The surface that this nanobody covered on its target, a PF04255 family protein from Leptospira, was mostly helical, with a short loop running through it. It offered aliphatic side chains, a neighbouring arginine and lysine just past the loop, and acidic residues further along the chain. All structures and outcomes here were computed, and none was checked by experiment.

Target sequence: MNKNEFTSIEVIPGYLGGKPFIKGTGVRVSEILDLLLAGISRKGILREYPGICNHDIDSAVSFLEAKLEMARQSQYTHEKVS

Starting nanobody: QVQLVESGGGLVQAGGSLRLSCAASGSFIIISAMGWYRQAPGKQRELVAAIYNDGDIEYADSVKGRFTLSRDNAKNTVYLQMNSLKPEDTAVYYCNVEDIYQYWGQGTQVTVSS

Co-folded model of the target and the binder:
């Protein structure tokens, strides 16, 4: 996936454990996704992390989607072999 | 598989009323908000009203006192009662459901003639 859907997300070796985070903020993608899965609205997430914006939340969701699609394709390959 | 079915738009005279509905069906993980946005030609899409899973309701300032959002939790359906309609309310109205993903309806046209 080479679109600019992840323009907000950065991975820096040695910073934040190498985990994906929102550029300029230090907020990990996983922190945003945890709040979404807890049922916290986007309004509530922005209140919790005022340094991010709606585009950053969209980027985190797109990042998750891309990872899930990659995992799904890999699992289909393993299932065909077995 | 998520579907949003919008209804209730149309043409109405200024001062009139319309009621929009949006029925959400399919597999949701955890709905955090449901509501309506609108987009007029040449403008950005803007929030009209949203109801959150804690029961809080947010309205755009331009519609406060004229529009009422309500939700039927048993049916995952939201309703937007639009009273005292003005020509500036003319827009395509989009249903929105916030889960971990955002889902959008196809939009329903509301046209308010003077």
């Amino acid at each position: 996936m080479n679109k600019n859907e992840f323009t907000s997300i950065e991975v820096i070796p040695g910073y934040l454990g190498g985990k994906p985070f929102i550029k300029g903020t230090g907020v990990r993608v996983s922190e945003i996704l945890d709040l979404l899965l807890a049922g916290i609205s986007r309004k509530g997430i922005l209140r919790e992390y005022p340094g991010i914006c709606n585009h950053d939340i969209d980027s985190a969701v797109s990042f998750l989607e891309a990872k899930l699609e990659m995992a799904r394709q890999s699992q289909y390959t393993h299932e065909k072999v077995s | 598989q998520v579907q949003l079915v919008e209804s209730g738009g149309g043409l109405v005279q200024a001062g009139g009323s319309l009621r929009l509905s949006c029925a959400a069906s399919g597999s949701f993980i955890i709905i955090s908000a449901m509501g309506w946005y609108r987009q007029a030609p040449g403008k950005q899409r803007e929030l009209v009203a949203a109801i959150y899973n804690d029961g809080d309701i947010e309205y755009a300032d331009s519609v406060k006192g004229r529009f009422t959002l309500s939700r039927d939790n048993a049916k995952n359906t939201v309703y937007l009662q639009m009273n005292s309609l003005k020509p500036e309310d003319t827009a395509v109205y989009y249903c929105n459901v916030e889960d971990i993903y955002q889902y959008w309806g196809q939009g329903t046209q509301v046209t308010v003639s003077s």

Numbering runs sequentially along each chain and follows no antibody scheme. At the start, the binder's CDR1 lay against target L37, G39 and S41, while CDR2 met target G39, S41 and K43. CDR3 covered target L36, L37, R42, V61 and E65. Each variant was built on the incumbent, the best design up to that point.

The first variant, I100S, replaced a CDR3 isoleucine that rested on target L36 and L37. The predicted interaction lost strength against the starting design. The variant could not be placed reliably, but a small polar serine would presumably cover those leucines poorly.

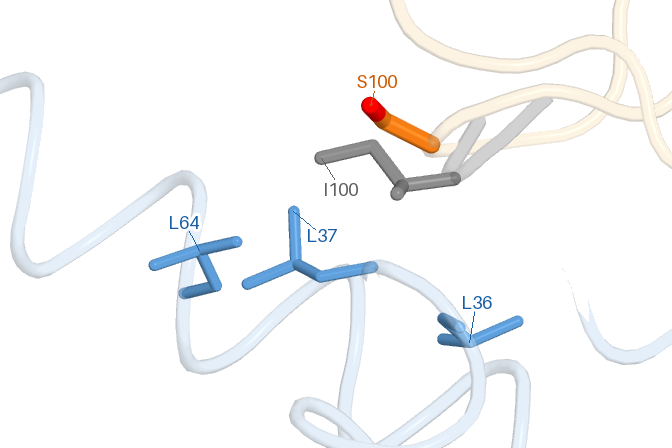
I100S overlaid on the starting pose near target L36, L37 and L64, with the old side chain gray, the new one orange and target residues blue. The close-ups each come from a single predicted structure, whose polar contacts are dashed; some don't hold up in repeat predictions, and the text doesn't count them.

E98W changed the CDR3 glutamate that lay against target R42 and hydrogen-bonded to its backbone. The mutation was predicted to make the binder less potent at binding. No trustworthy pose emerged, though an indole could hardly accept a hydrogen bond as the carboxylate had.

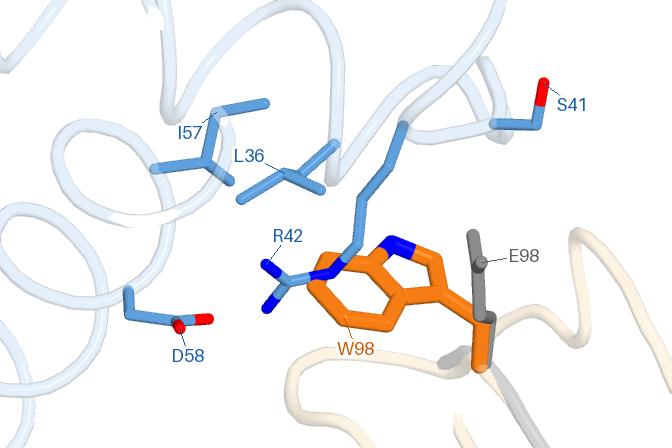
E98W overlaid on the starting pose, among target L36, S41, R42, I57 and D58.

D56E lengthened a CDR2 aspartate that formed a salt bridge with target K43. The variant was expected to associate about as readily as the incumbent, and was not kept. Glutamate made the same bridge, suggesting that the flexible lysine could accommodate either length.

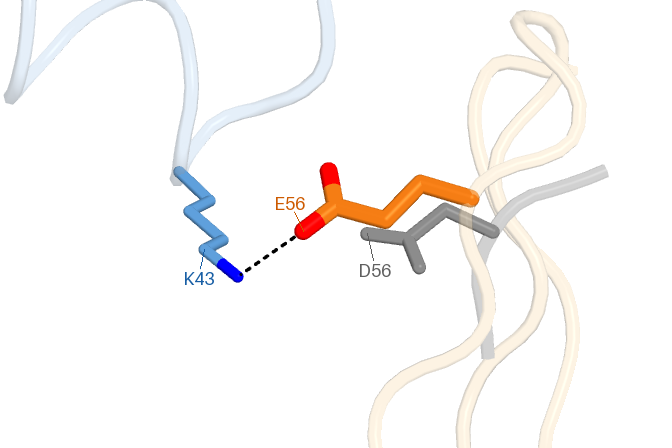
D56E beside target K43.

E98R reversed the charge of the glutamate bonded to the backbone of target R42. In the predictions, it ranked below the incumbent. Its placement was uncertain, but it probably forfeited that hydrogen bond while bringing positive charge toward target R42 and K43.

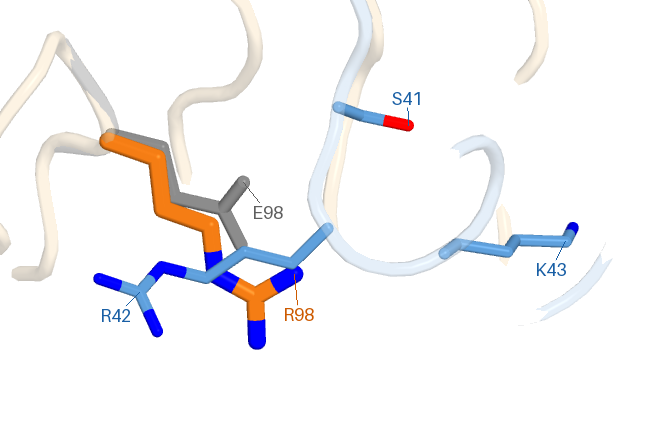
E98R superimposed on the starting pose, with target S41, R42 and K43.

E58W and I100V together altered a CDR2 glutamate paired with target K43 and the isoleucine on target L36 and L37. The pair was computed to reduce affinity, and gave no dependable pose. Losing the salt bridge or shrinking the hydrophobic contact could each have been responsible.

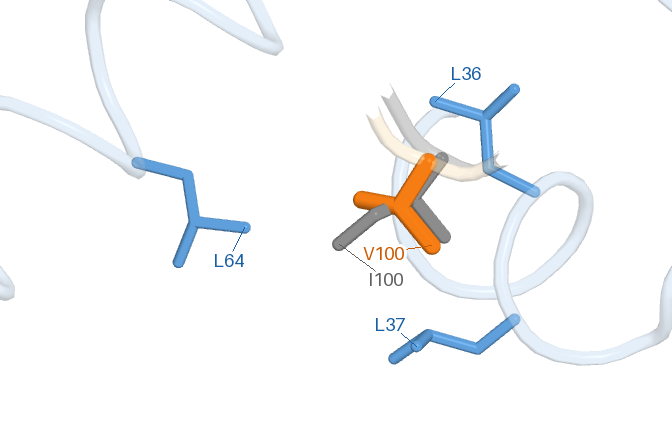
I100V laid onto the starting pose, near target L36, L37 and L64.

D56T with E98F removed two binder carboxylates, the partners of target K43 and R42 respectively. The modelled binder held the target more loosely than the incumbent did. Its geometry was unresolved, though stripping acids from around a basic patch seemed a plausible cause.

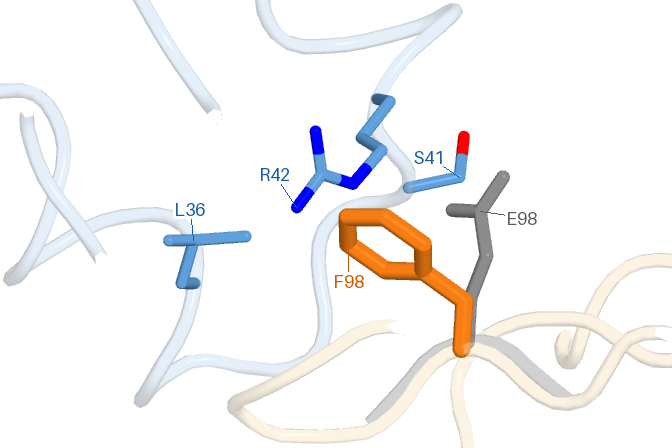
E98F overlaid on the starting pose, beside target L36, S41 and R42.

Y52N and Y101E replaced two tyrosines, one in CDR2 against target S41 and one in CDR3 across target V61 and E65. The computed interaction was weaker than the incumbent's, with no reliable pose. The new glutamate may have been repelled by target E65, but the loss of either ring could also have mattered.

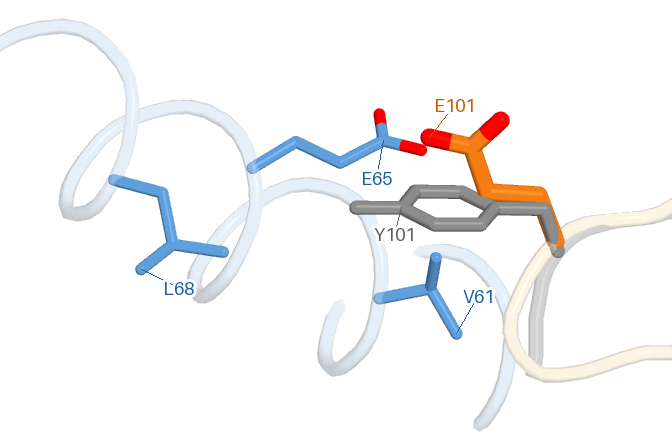
Y101E with target V61, E65 and L68.

E98Y put tyrosine in place of the glutamate at target R42. The predictions made this a less potent binder than the incumbent. Its contacts could not be assigned, but a hydroxyl on a bulky ring was apparently no substitute for the carboxylate.

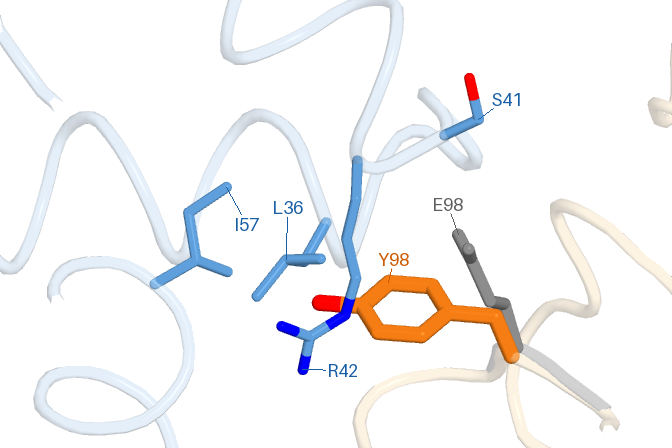
E98Y superimposed on the starting pose, among target L36, S41, R42 and I57.

I100F and Y101F installed adjacent phenylalanines, where isoleucine had touched target L36 and L37 and tyrosine had touched target V61 and E65. This variant was predicted to associate more readily, and became the incumbent. Binder F100 kept both leucines, reached target L33, V61 and L64, and made a hydrogen bond from its backbone to target R42. Binder F101 retained the tyrosine's partners, while in CDR1, I30 left target L37 and S32 left target G39. Fuller coverage of the hydrophobic patch was the likeliest explanation, although neither mutation was tried alone.

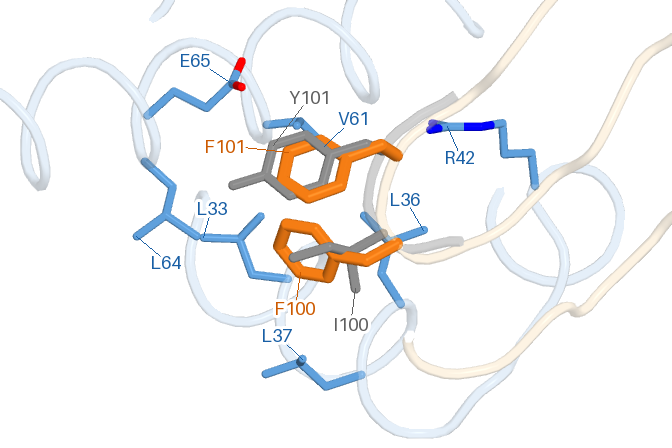
I100F and Y101F with target L33, L36, L37, R42, V61, L64 and E65.

On that background, Q102E put a charge on the CDR3 glutamine lying against target R42. Its predicted binding ranked alongside the incumbent's, so glutamine stayed. The glutamate still touched the arginine, and binder S32 regained target G39. However, the new charge sat near target D58, where repulsion may have cancelled any attraction.

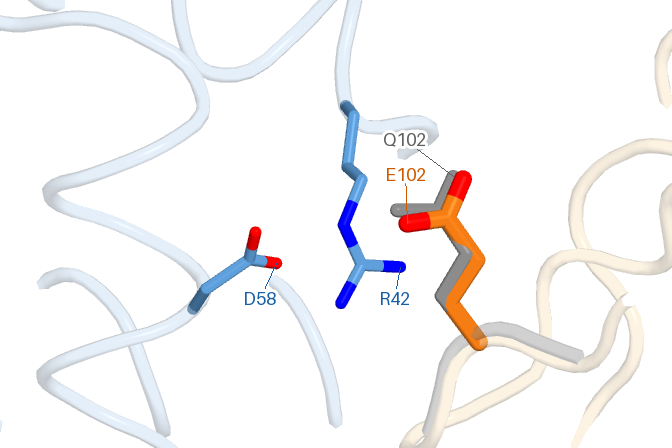
Q102E near target R42 and D58.

I29F changed a CDR1 residue with no steady target contact, while F100I restored isoleucine in place of the ring spanning the hydrophobic patch. Together they lowered the predicted affinity. Binder F29 picked up target L37, and binder S32 again met target G39. Binder I100 kept the backbone hydrogen bond but fell short of target L33, V61 and L64. That supported a role for the ring's reach, with the caveat that I29F may have carried its own cost.

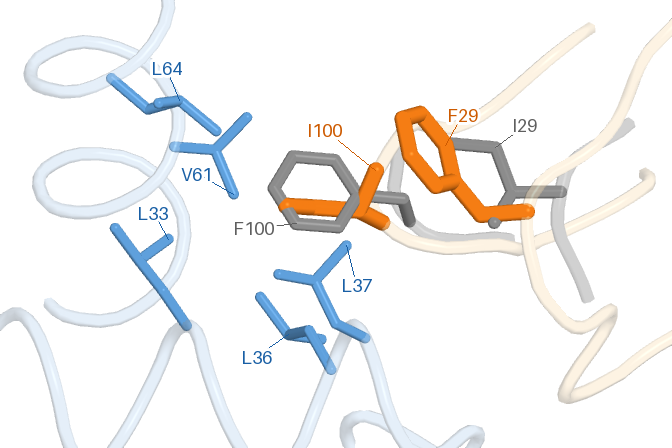
F100I and I29F with target L33, L36, L37, V61 and L64.

N53R and E98Y replaced two residues that hydrogen-bonded to the target backbone, the CDR2 asparagine at target G39 and the glutamate at target R42. The resulting binder was expected to bind far more loosely, and no convincing pose was found. E98Y had already been unfavorable alone, but this pair could not reveal the arginine's share.

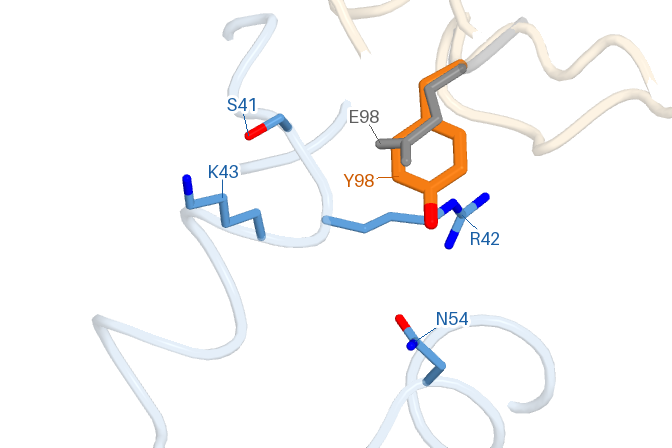
E98Y overlaid on the incumbent's pose, with target S41, R42, K43 and N54.

F101R exchanged the ring lying across target V61 and E65 for arginine. The modelled interaction gained strength, and the mutation was carried forward with F100. Binder R101 still touched target V61, while adding a hydrogen bond to target S62 and a salt bridge to target E65. Binder S32 also returned to target G39. Arginine probably suited this mixed surface because its aliphatic stem could cover the valine while its guanidinium met the polar groups.

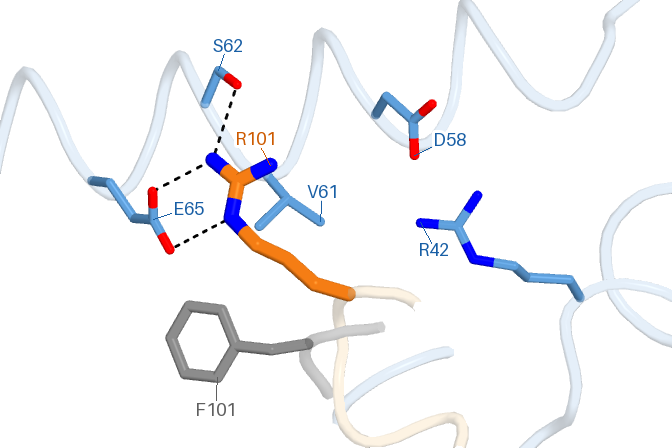
F101R among target R42, D58, V61, S62 and E65.

R101H and Q102W replaced that arginine, with its contacts to target V61, S62 and E65, and the glutamine against target R42. They were predicted to render the binder less potent. Binder H101 touched target V61 and hydrogen-bonded to target E65, but the salt bridge and the bond to target S62 were gone. Binder W102 lay on target R42 and N54, and binder F100 lost its backbone hydrogen bond. The added bulk apparently did not repay the missing polar interactions.

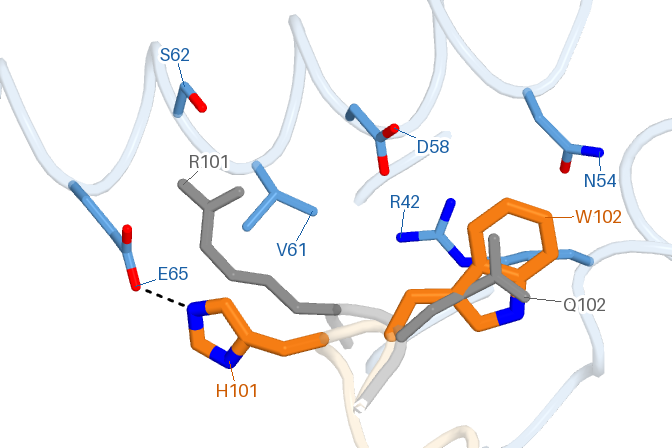
R101H and Q102W with target R42, N54, D58, V61, S62 and E65.

Y52S with E98F shortened the tyrosine on target S41 and made the partner of target R42 aromatic. The variant was computed to associate far less readily than the incumbent, and could not be positioned with confidence. Losing the glutamate fitted the earlier pattern, although the missing tyrosine may have contributed.

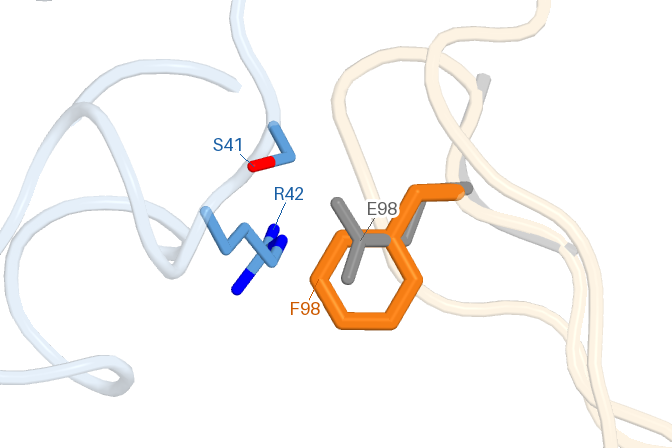
E98F laid onto the incumbent's pose, beside target S41 and R42.

F100Y added a hydroxyl to the phenylalanine, which in this incumbent touched target L36 and L37 and bonded through its backbone to target R42. As a predicted binder, the variant ranked below the incumbent. The tyrosine met target L37 and V61 and hydrogen-bonded to target E65, but gave up target L36 and the backbone bond. Elsewhere, binder I29 gained target L37, and binder E58 lost its packing against target K43. The hydroxyl may have drawn the ring out of its hydrophobic seat toward a polar partner.

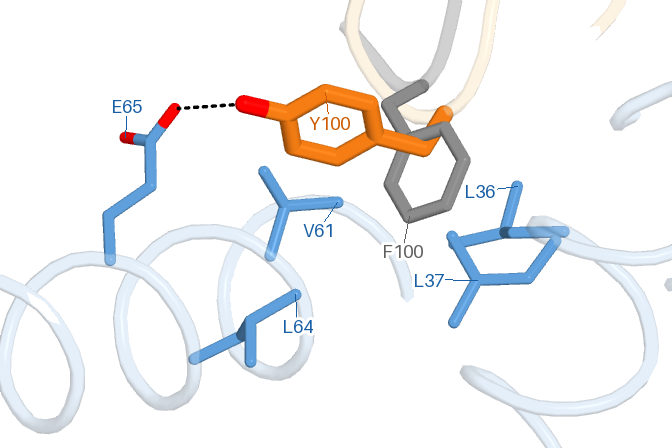
F100Y among target L36, L37, V61, L64 and E65.

N53R, now on its own, replaced an asparagine that by this stage only grazed target G39. It enhanced the predicted affinity and joined the incumbent. The arginine settled against that glycine, perhaps because a longer side chain could cover the loop better, though so modest a contact did not fully explain the gain. In hindsight, E98Y was the likelier culprit in their earlier pairing.

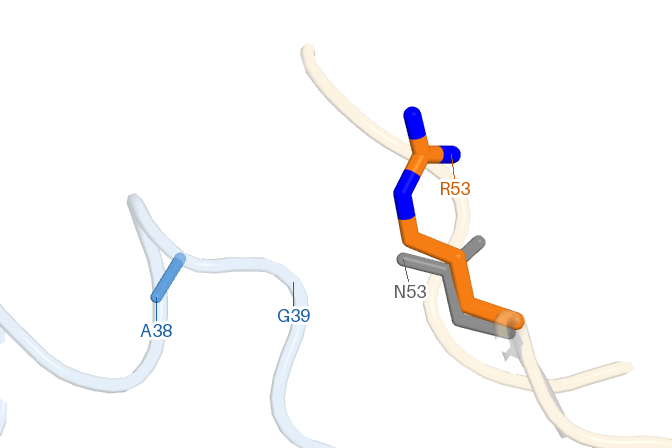
N53R beside target A38 and G39.

E98G removed the side chain that lay on target R42 and bonded to its backbone. The binder was then predicted to bind far more loosely, with no credible pose. Since glycine added no bulk, crowding alone seemed unable to explain the results at this position, and the common factor was the missing carboxylate.

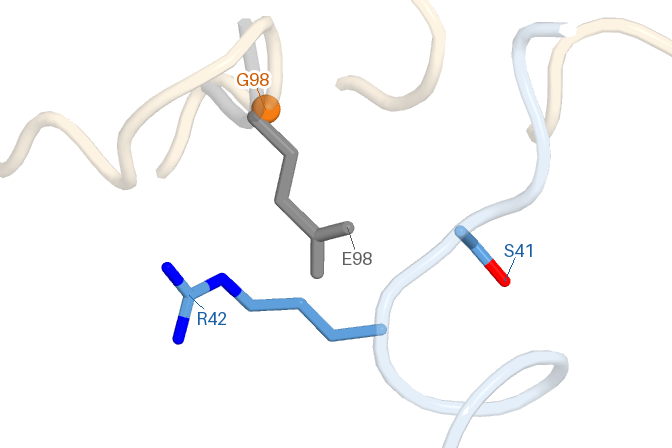
E98G superimposed on the incumbent's pose, with target S41 and R42.

The best design overall carried N53R, I100F and Y101R. Its predicted binding ranked far above the starting design's, and its interface was modelled with moderate confidence.

Final sequence: QVQLVESGGGLVQAGGSLRLSCAASGSFIIISAMGWYRQAPGKQRELVAAIYRDGDIEYADSVKGRFTLSRDNAKNTVYLQMNSLKPEDTAVYYCNVEDFRQYWGQGTQVTVSS

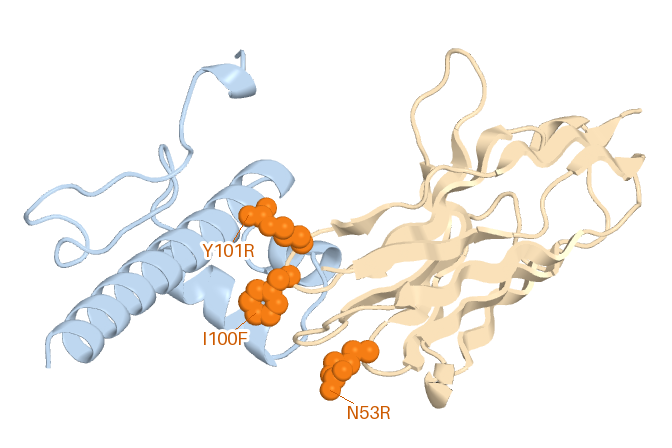
The whole final complex, with the target pale blue, the binder pale orange and the side chains from N53R, I100F and Y101R as orange spheres.

Against this target, the predictions favored an interface carried mainly by three CDR3 residues. Glutamate at 98 engaged the backbone of target R42, phenylalanine at 100 covered target L36, L37 and V61, and arginine at 101 reached target S62 and E65. In CDR2, they preferred arginine to asparagine at 53, over target G39, and accepted either acid at 56. Binder Y52 on target S41 and binder E58 at target K43 looked worth keeping, although neither was mutated alone. The changes to avoid, by these predictions, were a smaller or hydroxyl-bearing side chain at 100, probably an acid at 101, and above all the loss of glutamate at 98, whether to an aromatic residue, arginine or glycine.